A tryptophan on a loop between helices marks this site on a YwqH-like family protein from Bacillaceae. A 63-residue minibinder was edited against it, with each candidate made from the running best and compared with it. All structures were computed, and every verdict on binding came from a prediction about the interface, not a measurement.

Target: MQENQMLIASLNREKAVLQSQIQANLEKIQRLRQAKTNIAHEQGEFWSQKRLISEPDLSSAWIGKHANEFKNIRTNVEQSYMAINTQQVENILSDIEQKIAQLESINNGYSNSIASINYQISLL

Starting binder: MTEEQLEKLAAIIASMILNGEPPSPEEEEAFYNLLKAAEKGDTFVRKFRKVVKEIKEEEEDDS

Backbone model:
Amino acid sequence: MQENQMLIASLNREKAVLQSQIQANLEKIQRLRQAKTNIAHEQGEFWSQKRLISEPDLSSAWIGKHANEFKNIRTNVEQSYMAINTQQVENILSDIEQKIAQLESINNGYSNSIASINYQISLL
Amino acid sequence: MTEEQLEKLAAIIASMILNGEPPSPEEEEAFYNLLKAAEKGDTFVRKFRKVVKEIKEEEEDDS
Repeated sequence: MQENQMLIASLNREKAVLQSQIQANLEKIQRLRQAKTNIAHEQGEFWSQKRLISEPDLSSAWIGKHANEFKNIRTNVEQSYMAINTQQVENILSDIEQKIAQLESINNGYSNSIASINYQISLL
Repeated sequence: MTEEQLEKLAAIIASMILNGEPPSPEEEEAFYNLLKAAEKGDTFVRKFRKVVKEIKEEEEDDS
């Protein structure tokens, strides 16, 4: 009677767990994609403020130690903006893309396990 | 902007005032713009770090 029915019931429970895990990962992927979009938007807003570093252009009549020190501070802040925009932002976006790919690979494995379970059930 | 850079900017402003050479309106605008740019950079970095922290915390949900 009951051995095939009990085994099929157990396999269906295992499949339901895998399906739930796939759904949880799809929700994580969606949040990661939204974070990527939000970071790209914030990057654009951040970069649009770069002009603040160099404007207004100060007249050549402002020279001397204070002017040179201020110019050096402007240069350092501009270099920091460039490093943030290119190195820090692109690294985080790359990390998000790698995590999405990892979750997709995990879900592909879960889908293969479900296919195997379905085949096992079909033989019973 | 680093704390050291902020101290240097403040020292420049203070020295100009103490020497009877307060910043012109144009120089004052340049100082404010630089401070605003630094503040926006710091705000942006904090938002990044928050996102990175949230991503790392999601990686621990298999236990």

The binder's first helix lay by the target's W62, H66 and F70. Its long second helix ran from the target's P56 and L58, past V77 and I84, toward I96.

E29→V left computed binding about where it was. Early in the binder's second helix, glutamate and valine both rested against target P56, so the charge seemed dispensable and a branched hydrophobe no more useful. The edit was dropped.

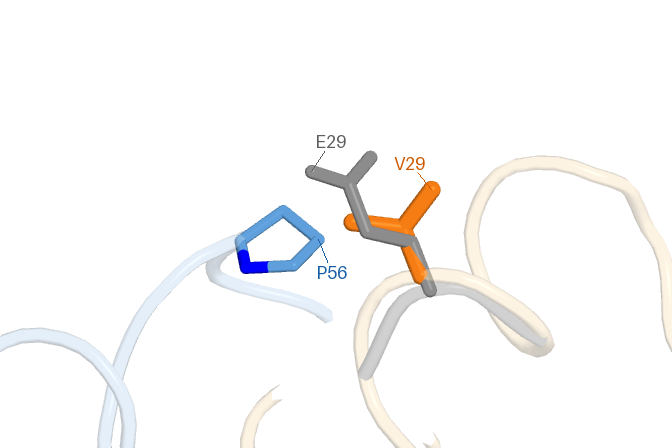
E29→V beside target P56, with the old side chain gray, the new one orange and target residues blue. The close-ups each come from a single predicted structure, whose polar contacts are dashed; the text goes by what most predictions agree on, which may be fewer bonds.

A38→I was predicted to bind more tightly. The alanine, midway along the second helix, had made no steady target contact, whereas isoleucine reached target V77, plausibly covering nonpolar surface that a methyl group could not. Binder L9 also gained target I73, while binder A37 lost target L52. This became the running best.

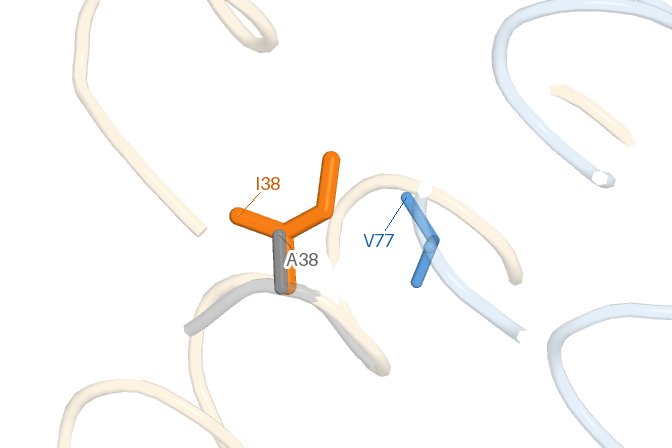
A38→I with target V77.

With V51→Y, predicted affinity was essentially unchanged. Farther down the second helix, tyrosine kept valine's contact with target I39 and added N38, and binder F48 also met I39. The ring found room but no evident advantage, and valine stayed.

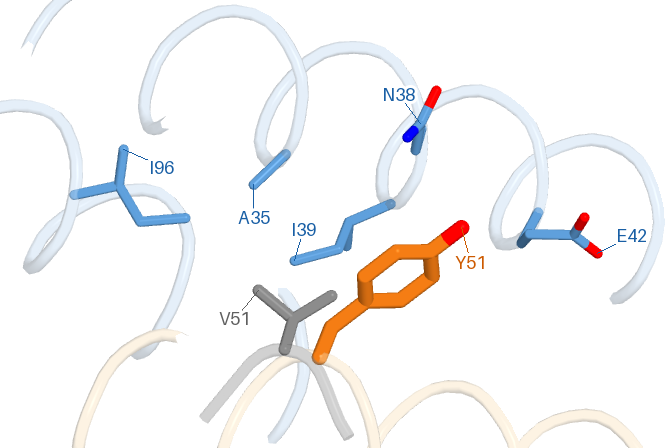
V51→Y among target A35, N38, I39, E42 and I96.

S15→D was about as likely to bind, by the model. Serine and aspartate at this first-helix position both touched target H66 and hydrogen-bonded to it. A neutral hydroxyl apparently served the histidine as well as a carboxylate, and serine was retained.

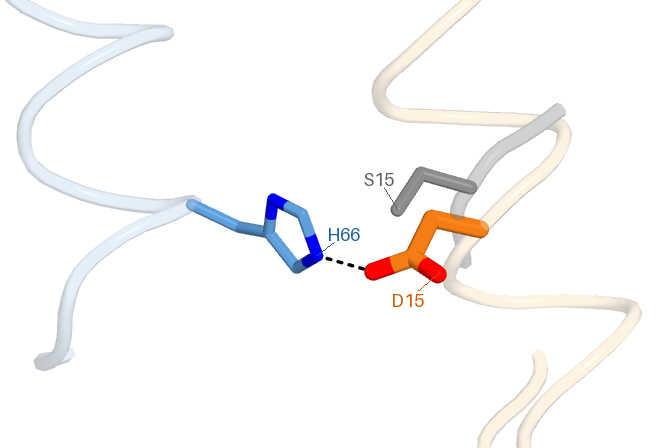
S15→D next to target H66.

E59→D made no clear difference to computed binding. Near the binder's C-terminus, glutamate had lacked a steady partner, while aspartate formed a salt bridge with target K99. Exposed ion pairs compete with water, which may explain why this one added so little. It was not kept.

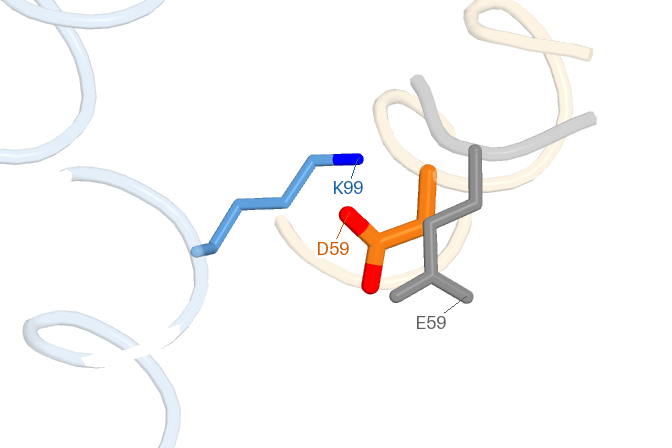
E59→D with target K99.

For F48→Y, predicted affinity held roughly level. The phenylalanine, on the second helix, had lain against target Q88, V89 and I92; tyrosine retained only I92, and binder K36 lost target L52. The hydroxyl found no hydrogen-bond partner on the target, and the running best stood.

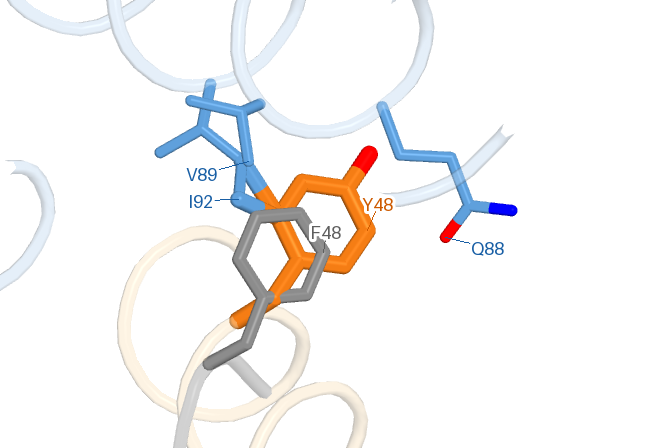
F48→Y near target Q88, V89 and I92.

L34→F was far less likely to bind, by the model. Leucine had nestled from the second helix among target I53, F70, I73, R74 and V77. With phenylalanine, the binder could not be placed reliably, so there were no new contacts to interpret. A rigid ring was probably too large for this mostly nonpolar pocket, and leucine stayed.

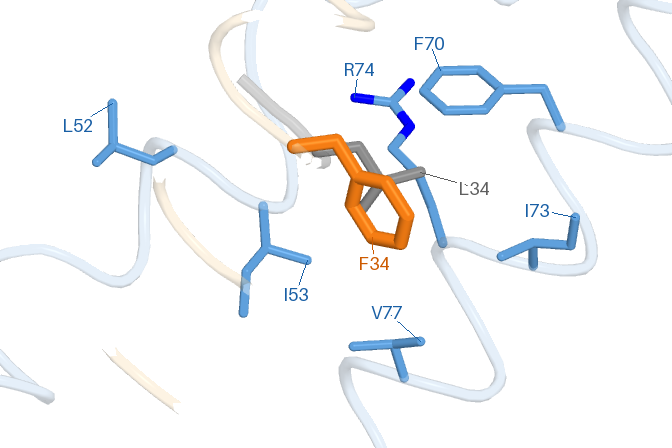
L34→F with target L52, I53, F70, I73, R74 and V77.

Computed binding went up with E27→Q. Both side chains, near the start of the second helix, lay against target W62. Elsewhere, binder Q5 gained target V77 and binder L9 lost target I73. These contacts did not explain the gain, though a neutral amide may be easier than a carboxylate to shelter beside an indole ring. The edit joined I38 in the running best.

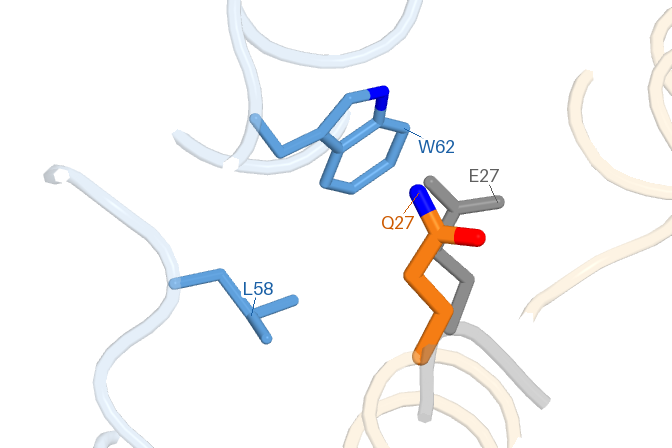
E27→Q beside target L58 and W62.

A30→I was predicted to bind much more weakly. Isoleucine touched the same target residues as alanine, P56, L58 and F70, but binder M16 lost target W62 and binder E26 lost P56 and L58. The added bulk likely wedged the second helix away from the loop, and the edit was discarded.

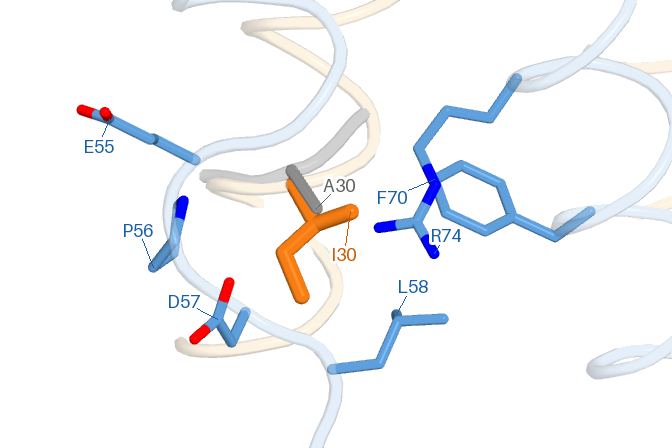
A30→I with target E55, P56, D57, L58, F70 and R74.

K36→R scarcely moved predicted affinity. Lysine had leaned on target L52 from the second helix, and arginine only grazed it. Binder M1 gained target Y81 as binder Q5 lost V77. The L52 contact looked peripheral, and the edit was set aside.

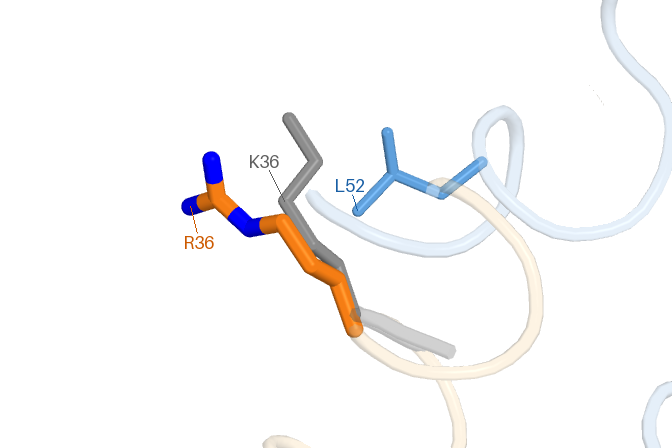
K36→R near target L52.

After K40→L, computed binding was much the same. One turn farther along, leucine met target Q49 as lysine had, while binder Q5 and M16 lost target V77 and H66, respectively. A polar glutamine probably offered little reward for added hydrophobicity, and lysine remained.

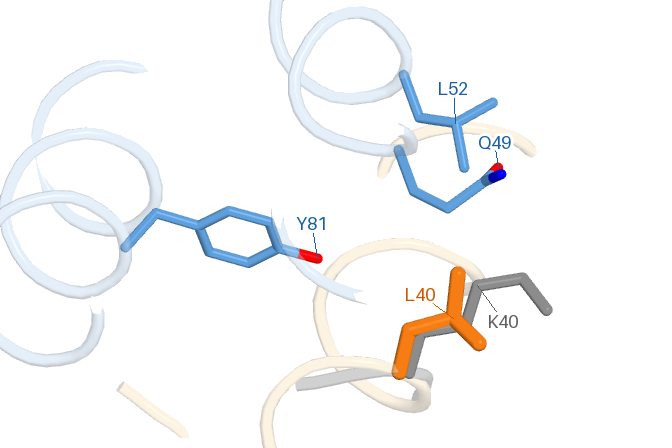
K40→L with target Q49, L52 and Y81.

E26→S was predicted to bind about equally well. Glutamate had rested on target P56 and L58 early in the second helix, and the short serine hardly reached them; far away, binder E59 gained target K99. Those loop contacts seemed to contribute little by themselves. The running best was unchanged.

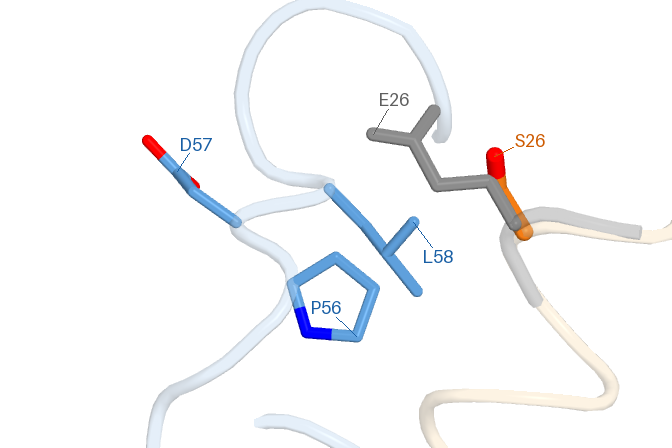
E26→S by target P56, D57 and L58.

Predicted affinity was lower with F44→W. From the second helix, phenylalanine had spanned target E42, Q43, F46, I84 and V89. Tryptophan gained I39 but gave up Q43 and F46, and binder Q5 lost target V77. The larger ring seemed to fit poorly, shifting away from its aromatic neighbour, and was not kept.

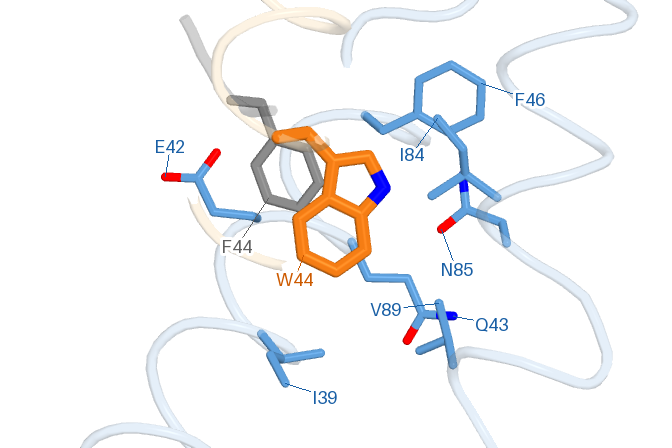
F44→W among target I39, E42, Q43, F46, I84, N85 and V89.

F48→L was more likely to bind, by the model. In the running best, phenylalanine had touched target I39, Q88, V89 and I92; leucine kept just I39 and I92. Binder A37 gained side-chain contact with target Y81 and binder K47 with target E42, while binder M16 and D62 lost target H66 and K28, respectively. Since tyrosine had not helped here, a smaller aliphatic side chain may have let the helix settle better than either ring. The edit was carried forward.

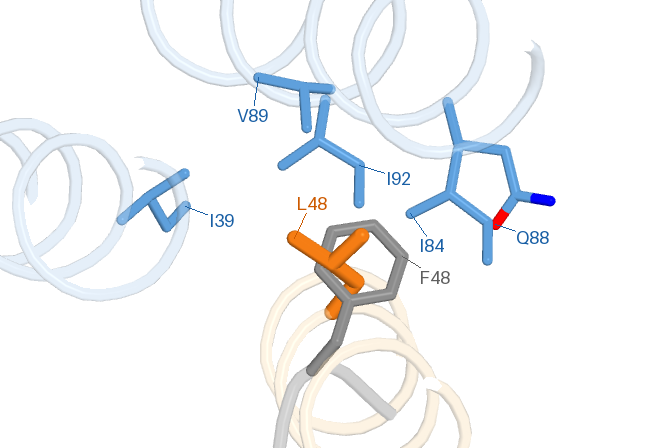
F48→L with target I39, I84, Q88, V89 and I92.

Computed binding went down with I12→Y. On the first helix, tyrosine kept isoleucine's contacts with target H66, E69 and F70, added W62 and I73, and hydrogen-bonded to the H66 backbone. Binder Q5 gained a hydrogen bond to target S80, but binder Q5 and K8 both lost target I73, and binder S15 lost its hydrogen bond to H66. The ring probably made its contacts at its neighbours' expense, and isoleucine stayed.

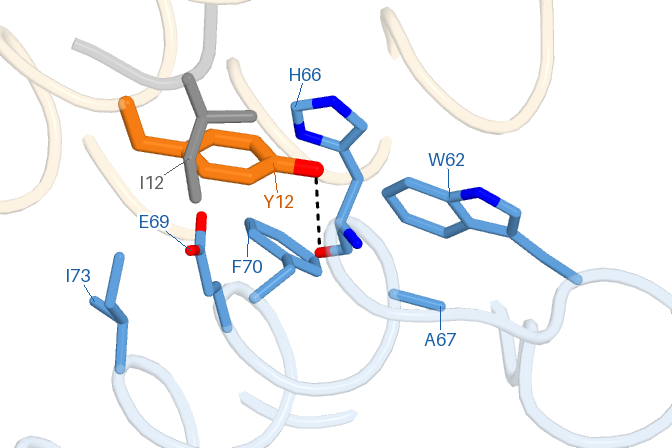
I12→Y with target W62, H66, A67, E69, F70 and I73.

F44→M left predicted affinity about the same. Methionine held target E42, F46 and I84 but released Q43 and V89, while binder L48 traded target I39 for Q88 and V89. Unlike tryptophan, the flexible chain preserved the F46 contact, perhaps why it was tolerated. Phenylalanine was retained.

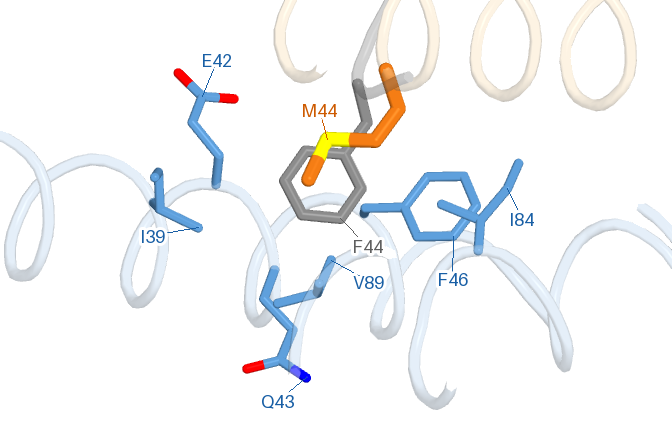
F44→M among target I39, E42, Q43, F46, I84 and V89.

The best design overall carried E27→Q/A38→I/F48→L. It was predicted to bind far more tightly than the start, with a confidently modelled interface.

Final binder: MTEEQLEKLAAIIASMILNGEPPSPEQEEAFYNLLKAIEKGDTFVRKLRKVVKEIKEEEEDDS

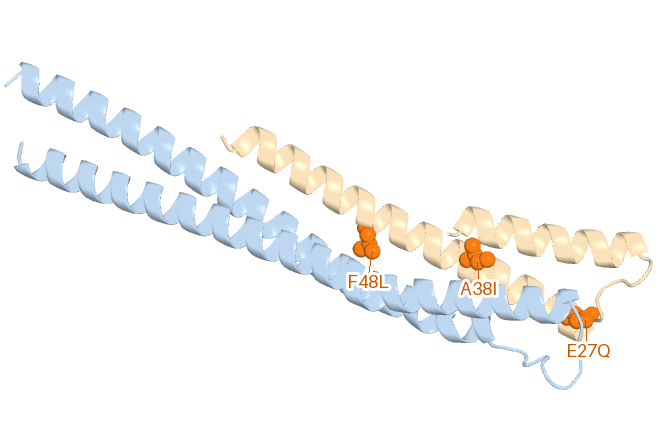
The final complex, with the target pale blue, the binder pale orange and side chains that differ from the start as orange spheres.

The predictions favored closely fitted nonpolar side chains along the binder's second helix: a small alanine at 30 against target P56, L58 and F70; leucine at 34 in the pocket around I53, F70 and I73; isoleucine at 38 to reach V77; phenylalanine or methionine at 44 beside F46 and I84; and leucine at 48 against I39 and I92. By the target's W62, they preferred neutral glutamine to glutamate at binder position 27. On the first helix, they favored isoleucine over tyrosine at 12, with either serine or aspartate at 15 hydrogen-bonding to target H66.

They disfavored extra bulk where the fit was already close, above all at binder positions 30 and 34, and also at 12 and 44. The edits tried at 26, 29, 36, 40, 51 and 59 changed little, even when they added a ring or a salt bridge. In the model, this target rewarded a side chain of the right size more than one that simply touched more residues.